The target is a RelE/ParE family toxin from a type II toxin-antitoxin system of Flavobacterium.

Target sequence: MRKLEFSERSLKEIRNTVDYLKVKWSERISDNFLKELKRNIDLIQINPELFPISEFEGLRKCVVSKQTSVFFIIKNNIVYIVSVFDTRQNPNKIKELKL

The binder is a nanobody, numbered sequentially along its chain, and it starts as: EVQLLESGGGEVQPGGSLRLSCAASGFSFQLYSMSWYRQAPGKQREWVSTIAFYGTTKYAESVKGRFTISRDNAKNTLYLQMSSLRAEDTAVYYCAKSKGFMGDLSPYDFEYWGQGTLVTVKP

A model of the two together, with the target as the first chain:
């Protein structure tokens, strides 16, 4: 099983999404976001090669839900989570997804 | 092997400040939520503060505004900056990690690994 690492960007995005969902929706929606994210991160860690290369150069994409996607790369023994994107946040943030 | 080593305790006058540290090893620190707990002599252990793996913080009402939890993932270290200390803050302080990877912020999902560090605020 490969080591799992999160970029500073991805951690900040998770924080912003959790905070946004709690304020604008509910604690239950925010908790569900974290639960589904964890489930899919576990899947990525187990078999990262099953996830296709995305339209963003060099990044693989895991679709967590209609609103949430995880972008990552495989570096030797490391699965590196580059971004966790949730469309309920500001949509312009996906345009900033560059290596 | 998971290890958590608390330090930075000591004696301080009321109104004083201390910074506690918790050095972590044996696990991927950035993936876990971290907490501080404290236990005064003859009292039950109480939750003080939590910092999520993603950076969000929570505080017990009794310390809100006086204590600041933070983490340094590069150094595998958890901190508690304590200010405006009161006699009621006298306790042994323990750091704890969440039981699971990307763990819940629930107080029941944390575990303790060390002897703690004693903070004494003189009456």
């Amino acid at each position: 099983m490969r080591k799992l690492e999160f970029s500073e960007r991805s951690l900040k995005e998770i924080r912003n999404t959790v905070d946004y969902l709690k304020v604008k929706w509910s604690e239950r929606i925010s908790d569900n976001f974290l639960k589904e994210l964890k489930r899919n991160i576990d899947l990525i860690q187990i078999n990262p090669e099953l996830f296709p290369i995305s339209e963003f150069e060099g990044l693989r994409k895991c679709v967590v839900s209609k609103q949430t996607s995880v972008f990552f790369i495989i570096k030797n023994n490391i699965v590196y989570i580059v971004s966790v994107f949730d469309t309920r946040q500001n949509p312009n943030k996906i345009k900033e997804l560059k290596l | 092997e998971v290890q958590l080593l608390e330090s930075g305790g000591g004696e301080v006058q009321p109104g004083g400040s201390l910074r506690l540290s918790c050095a972590a090893s044996g696990f991927s620190f950035q993936l876990y939520s971290m907490s501080w707990y404290r236990q005064a002599p003859g009292k039950q252990r109480e939750w003080v503060s939590t910092i999520a793996f993603y950076g969000t913080t929570k505080y017990a009402e009794s310390v809100k505004g006086r204590f600041t939890i933070s983490r340094d993932n590069a150094k595998n270290t958890l901190y508690l900056q304590m200010s405006s200390l009161r006699a009621e803050d006298t306790a042994v302080y323990y750091c704890a990690k969440s039981k699971g990877f990307m763990g819940d912020l629930s107080p029941y999902d944390f575990e303790y690994w060390g002897q703690g560090t004693l903070v004494t605020v003189k009456p």

The site spans a target strand, Leu4 to Phe6, and helical stretches from Glu8 to Lys22 and from Asp31 to Gln45. All structures and binding effects here are computed, and would need experiments to confirm them. Each round makes one change to the parent sequence, the best design so far, and only predicted improvements are carried forward.

Problem: Thr56, in the binder's CDR2, grazes target Arg15 and Asp19. Would a T56S variant be preferred over the parent sequence?

Solution: Yes, it is predicted to bind better, and T56S is carried forward. Serine keeps the hydroxyl and sheds a methyl group, but it grazes the same residues, so the contacts do not explain the gain.

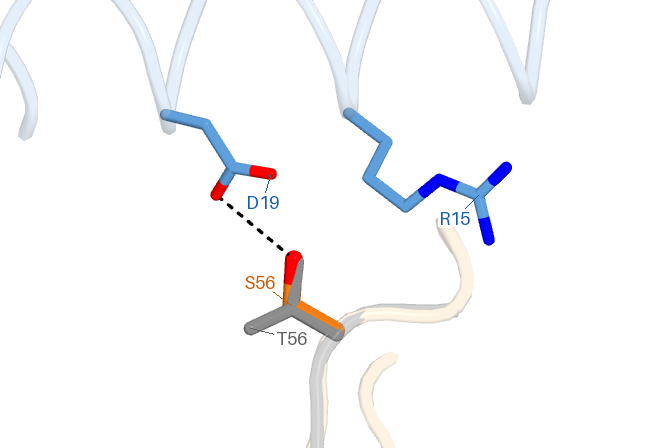
T56S, with the old side chain gray, the new one orange, and target Arg15 and Asp19 blue. In every panel, a dashed line is a polar contact in that particular model; a bond that most other predictions lack is treated as absent in the text.

Problem: Binder Tyr54, also in CDR2, rests against target Ile14, Arg15, Val18 and Leu34. Does Y54F undermine what the parent sequence does well?

Solution: Yes, predicted binding falls sharply. The variant cannot be placed reliably on the target. Only the hydroxyl is removed, which suggests that it matters, although no hydrogen bond is seen for it.

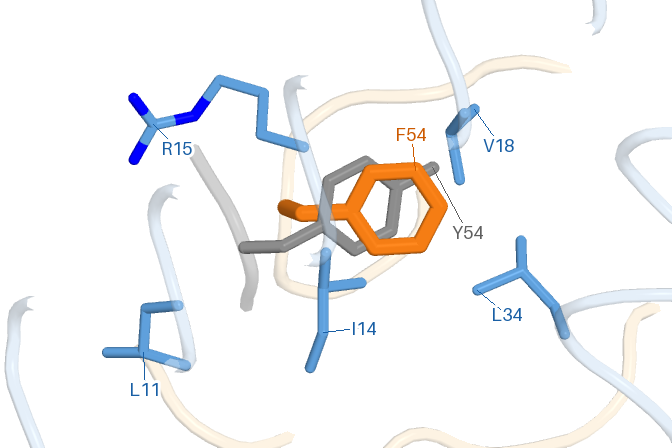
Y54F among target Ile14, Arg15, Val18 and Leu34.

Problem: M102W replaces a CDR3 methionine lying against target Phe6, Leu37, Lys38 and Ile41. Would dropping this variant mean missing a better binder?

Solution: No, drop it; predicted binding declines. Tryptophan reaches the same residues, but binder Phe101 loses contact with target Asp42. The rigid ring may fit less comfortably than flexible methionine.

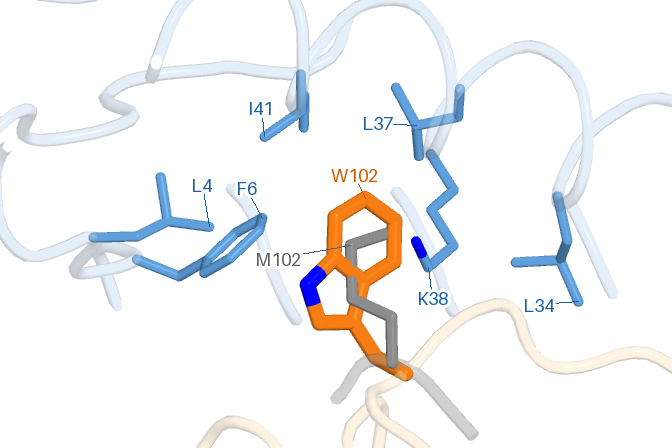
M102W with target Phe6, Leu37, Lys38 and Ile41.

Problem: Binder Ser56 only brushes target Arg15 and Asp19. Would S56W engage the target better than the parent sequence?

Solution: No, the parent sequence is predicted to bind far better. No dependable pose emerges, perhaps because there is too little room for tryptophan.

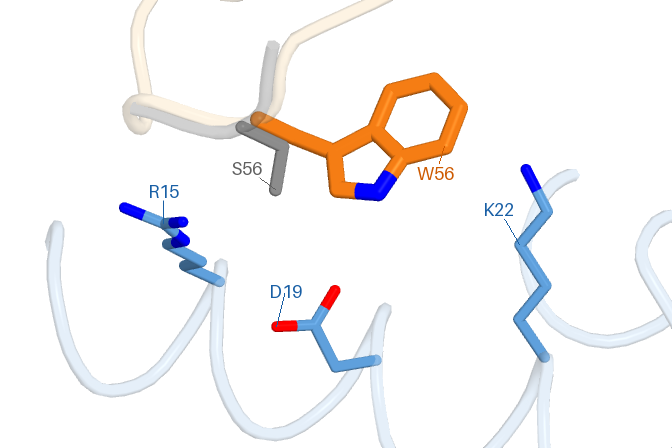
S56W near target Arg15, Asp19 and Lys22.

Problem: Y54L puts leucine where the binder's tyrosine meets target Ile14, Arg15, Val18 and Leu34. Does this undermine the interface?

Solution: Yes, modelled binding is much worse. The variant's placement is uncertain, but the result suggests that hydrophobic character alone cannot replace tyrosine.

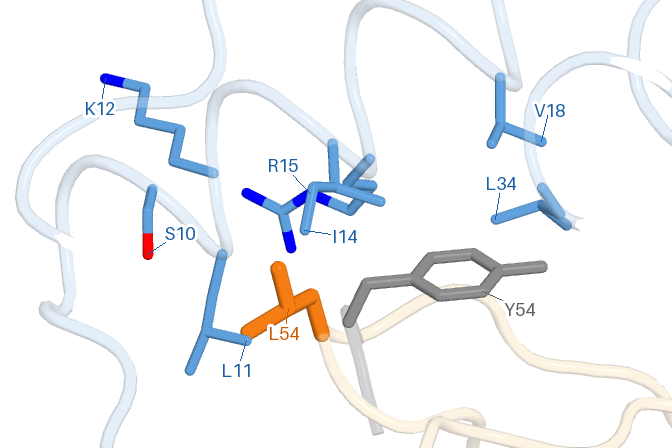
Y54L laid onto the earlier design's pose, with target Ile14, Arg15, Val18 and Leu34.

Problem: G55Q adds a side chain to a CDR2 glycine that skims target Arg15. If we set it aside, do we miss a better binder?

Solution: No, expected binding declines. Glutamine makes only glancing contact with target Leu11 and Arg15, while target Phe6 loses its backbone hydrogen bond to binder Gln30 and its contact with binder Met102. The change may shift how the whole nanobody sits.

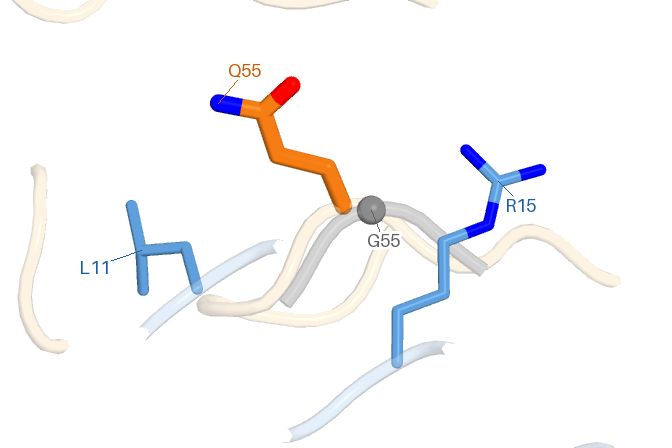
G55Q beside target Leu11 and Arg15.

Problem: Phe53 in CDR2 leans on target Leu11 and Ile14. Would F53L be preferred over the parent sequence?

Solution: No, the prediction strongly favors the parent sequence, and the variant has no convincing pose. These aliphatic target residues probably pair better with a broad ring than with the smaller leucine.

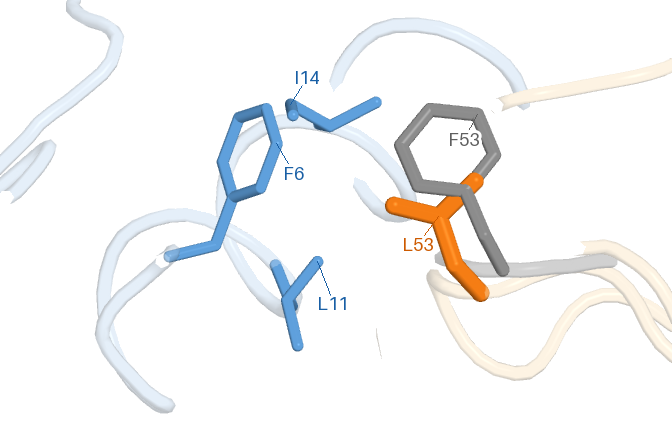
F53L laid onto the earlier design's pose, with target Phe6, Leu11 and Ile14.

Problem: Y54V swaps the binder ring covering target Ile14, Arg15, Val18 and Leu34 for valine. Does it undermine the parent sequence?

Solution: Yes, computed binding drops steeply, with no trustworthy placement. Short, branched valine has neither ring nor hydroxyl and probably cannot span this patch.

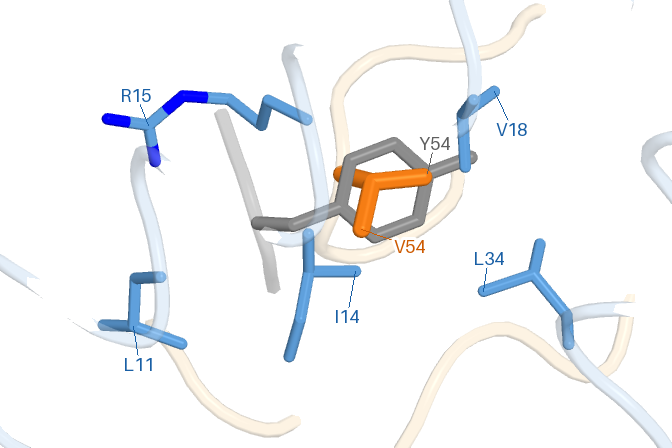
Y54V with target Ile14, Arg15, Val18 and Leu34.

Problem: G100V alters a CDR3 glycine that has no consistent contact with the target. Would dropping it mean missing a better binder?

Solution: Yes, keep it; predicted binding improves, and G100V joins the parent sequence. Valine just brushes target Lys38, and binder Phe101 loses contact with target Asp42. These contacts hardly explain the gain, though valine may stiffen the loop in a useful shape.

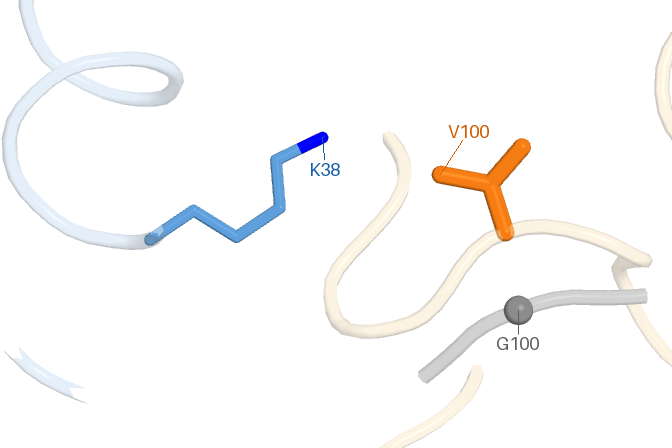
G100V near target Lys38.

Problem: With Val100 in place, binder Met102 still nestles against target Phe6, Leu37, Lys38 and Ile41. Would M102W be preferred in this setting?

Solution: No, the parent sequence is expected to bind far better. This time the variant finds no reliable pose, again suggesting that tryptophan is too bulky here.

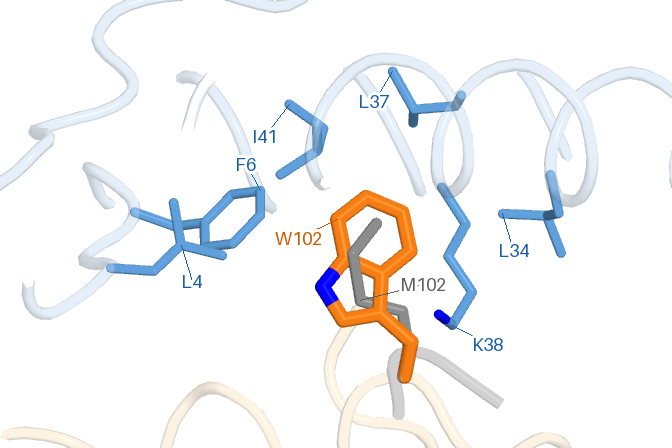
M102W among target Phe6, Leu37, Lys38 and Ile41.

Problem: Phe101 in CDR3 now lies against target Leu4, Lys38 and Ile41. Does F101Y undermine what the parent sequence does well?

Solution: No, it builds on it, with better predicted binding, and F101Y is carried forward. Tyrosine gives up Ile41 but stays on Leu4 and Lys38 and hydrogen-bonds to target Asp42. Pairing the new hydroxyl with that carboxylate is the likely benefit.

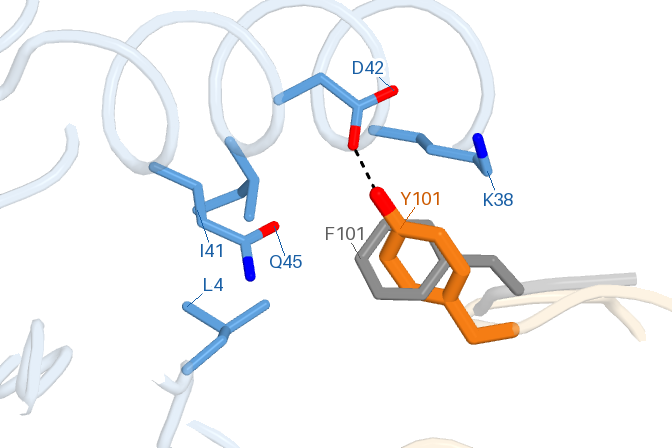
F101Y with target Leu4, Lys38, Ile41 and Asp42.

Problem: Gln30 in CDR1 rests on target Phe6 and hydrogen-bonds to its backbone. Would leaving out Q30Y cost us a better binder?

Solution: No, leave it out; predicted binding is far worse. Tyrosine keeps both interactions and even adds a hydrogen bond to the backbone of target Leu4, so the contacts leave the loss unexplained.

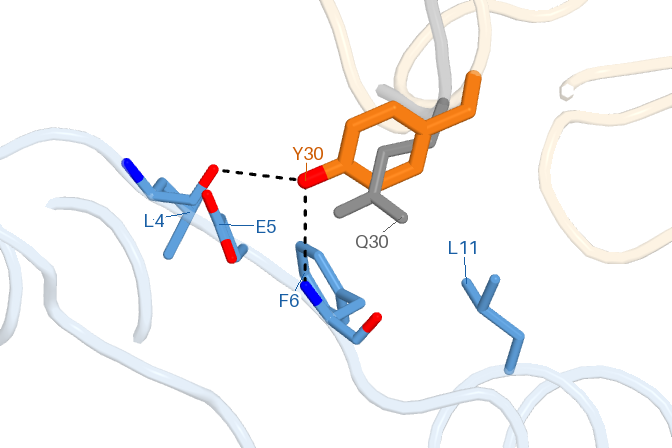
Q30Y beside target Leu4, Glu5, Phe6 and Leu11.

Problem: Binder Tyr101 contacts target Leu4 and Lys38 and hydrogen-bonds to Asp42. Would Y101N engage the target better?

Solution: No, the parent sequence is modelled to bind better. Asparagine hydrogen-bonds to target Lys38 but loses the ring's packing and the link to Asp42. Polarity alone appears insufficient.

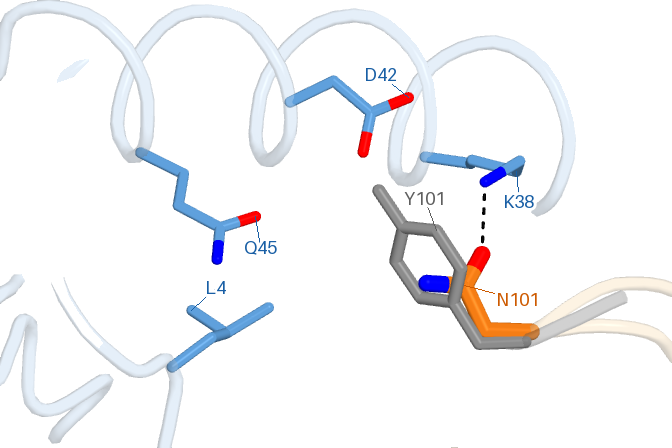
Y101N with target Leu4, Lys38, Asp42 and Gln45.

Problem: In the current parent sequence, Ser56 hydrogen-bonds to target Asp19. Does S56K undermine binding?

Solution: Yes, predicted binding weakens. Lysine lies along target Arg15 and Asp19 and forms a salt bridge with the latter, but it also approaches target Lys22. Repulsion there may offset the attraction.

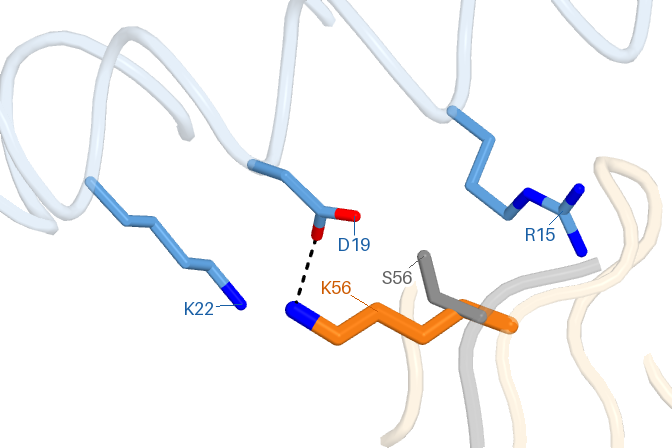
S56K near target Arg15, Asp19 and Lys22.

Problem: Y54W enlarges the binder ring that sits on target Ile14, Arg15, Val18 and Leu34. Would dropping it mean missing a better binder?

Solution: No, drop it; computed binding declines greatly. Tryptophan keeps those partners, but binder Phe53 loses target Ile14. Binder Asp104 also moves clear of the like-charged target Asp31, without rescuing the result. The larger ring may crowd its neighbor, and it lacks tyrosine's hydroxyl.

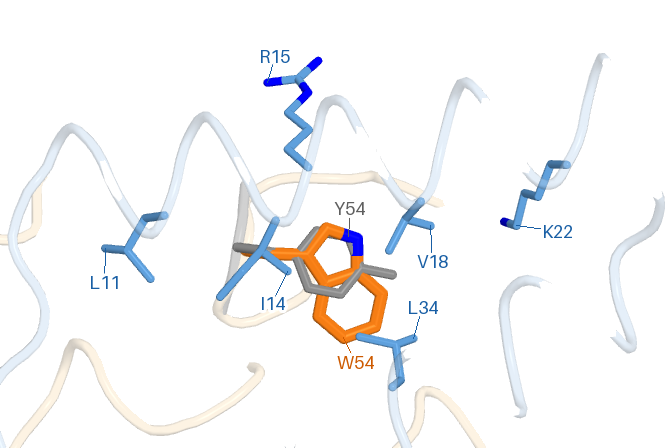
Y54W among target Ile14, Arg15, Val18 and Leu34.

Problem: Binder Gly55 lightly touches target Arg15. Would G55E be preferred over the parent sequence?

Solution: No, the parent sequence is predicted to bind far better, even though glutamate forms a salt bridge with Arg15. Since glutamine also loses here, the loop may depend on glycine's small size or backbone freedom.

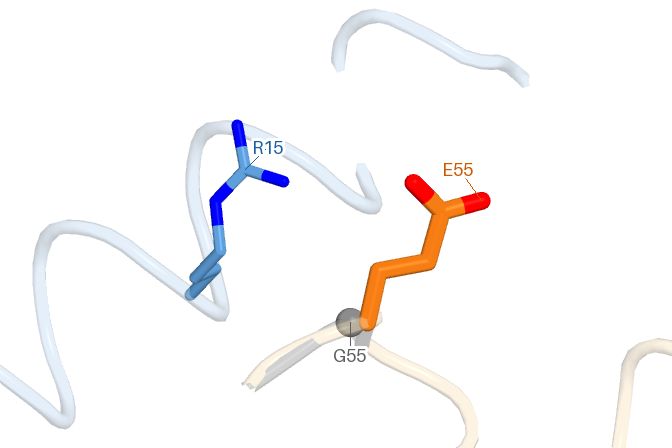
G55E beside target Arg15.

Problem: S56N puts an amide in place of the binder hydroxyl that hydrogen-bonds to target Asp19. Does it undermine the parent sequence?

Solution: Yes, expected binding is much weaker. Asparagine keeps a hydrogen bond to Asp19 and adds contact with target Arg15, so the contacts do not account for the loss.

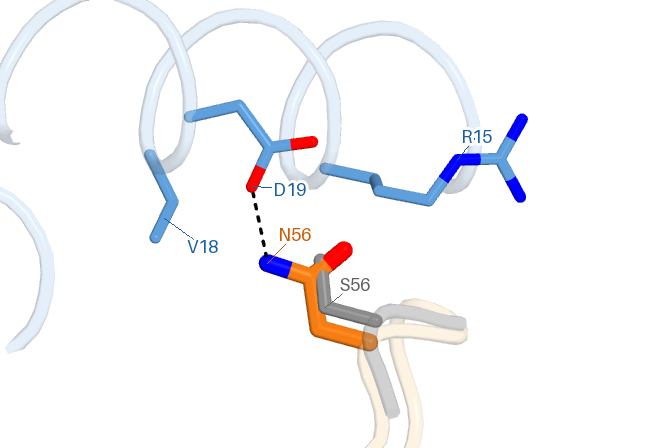
S56N with target Arg15, Val18 and Asp19.

Problem: S56I trades the same binder serine, bonded to target Asp19, for a hydrophobic side chain. If we pass over it, do we miss a better binder?

Solution: No, predicted binding declines. Isoleucine presses against target Arg15, Val18 and Asp19, and binder Asp104 no longer sits close to target Asp31. The hydrogen bond is gone, however, and covering a carboxylate with hydrocarbon is probably costly.

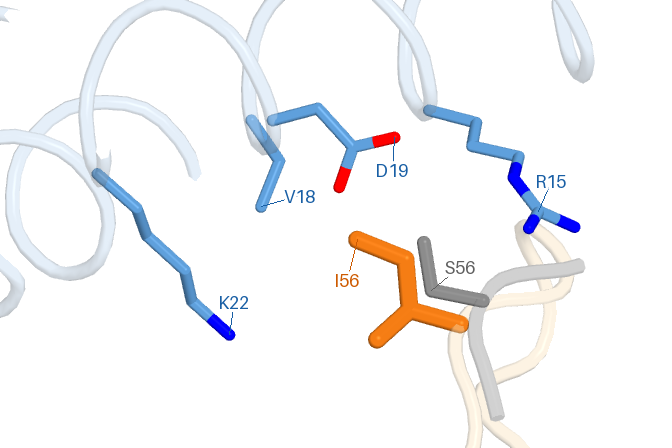
S56I near target Arg15, Val18, Asp19 and Lys22.

The best design overall combines T56S, G100V and F101Y. It has a confidently modelled interface and is predicted to bind far better than the start.

Final sequence: EVQLLESGGGEVQPGGSLRLSCAASGFSFQLYSMSWYRQAPGKQREWVSTIAFYGSTKYAESVKGRFTISRDNAKNTLYLQMSSLRAEDTAVYYCAKSKVYMGDLSPYDFEYWGQGTLVTVKP

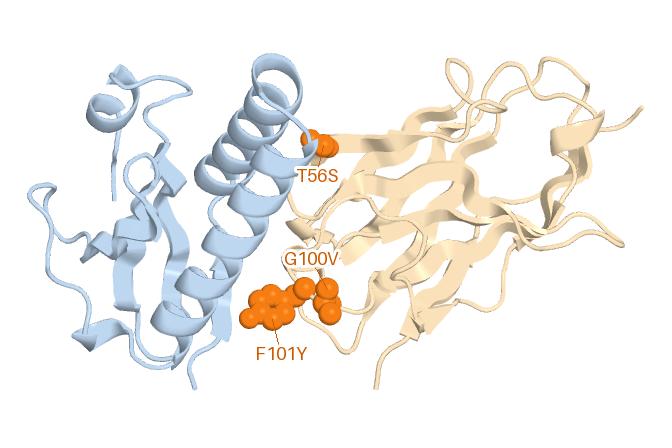
The whole final complex, with the target pale blue, the binder pale orange, and side chains that differ from the start as orange spheres.

Against this target, the predictions favor close hydrophobic packing edged with hydrogen bonds. In CDR2, that means Phe53 against target Leu11 and Ile14, and Tyr54 across target Ile14, Arg15, Val18 and Leu34, where every replacement tried does far worse. Beside these rings, small residues do best: glycine at binder position 55, and serine at 56 facing target Asp19.

In CDR3, the predictions favor valine over glycine at 100, a tyrosine at 101 that rests on target Leu4 and Lys38 while bonding to Asp42, and flexible methionine at 102 against target Phe6, Leu37, Lys38 and Ile41. In CDR1, Gln30 bonds to the target strand and Leu31, never varied, lies against it.

The predictions argue against shrinking the binder's aromatic residues or adding bulk at its positions 30, 54, 55, 56 and 102. A new salt bridge or hydrogen bond is not enough on its own, since several variants gain one and are still predicted to bind worse.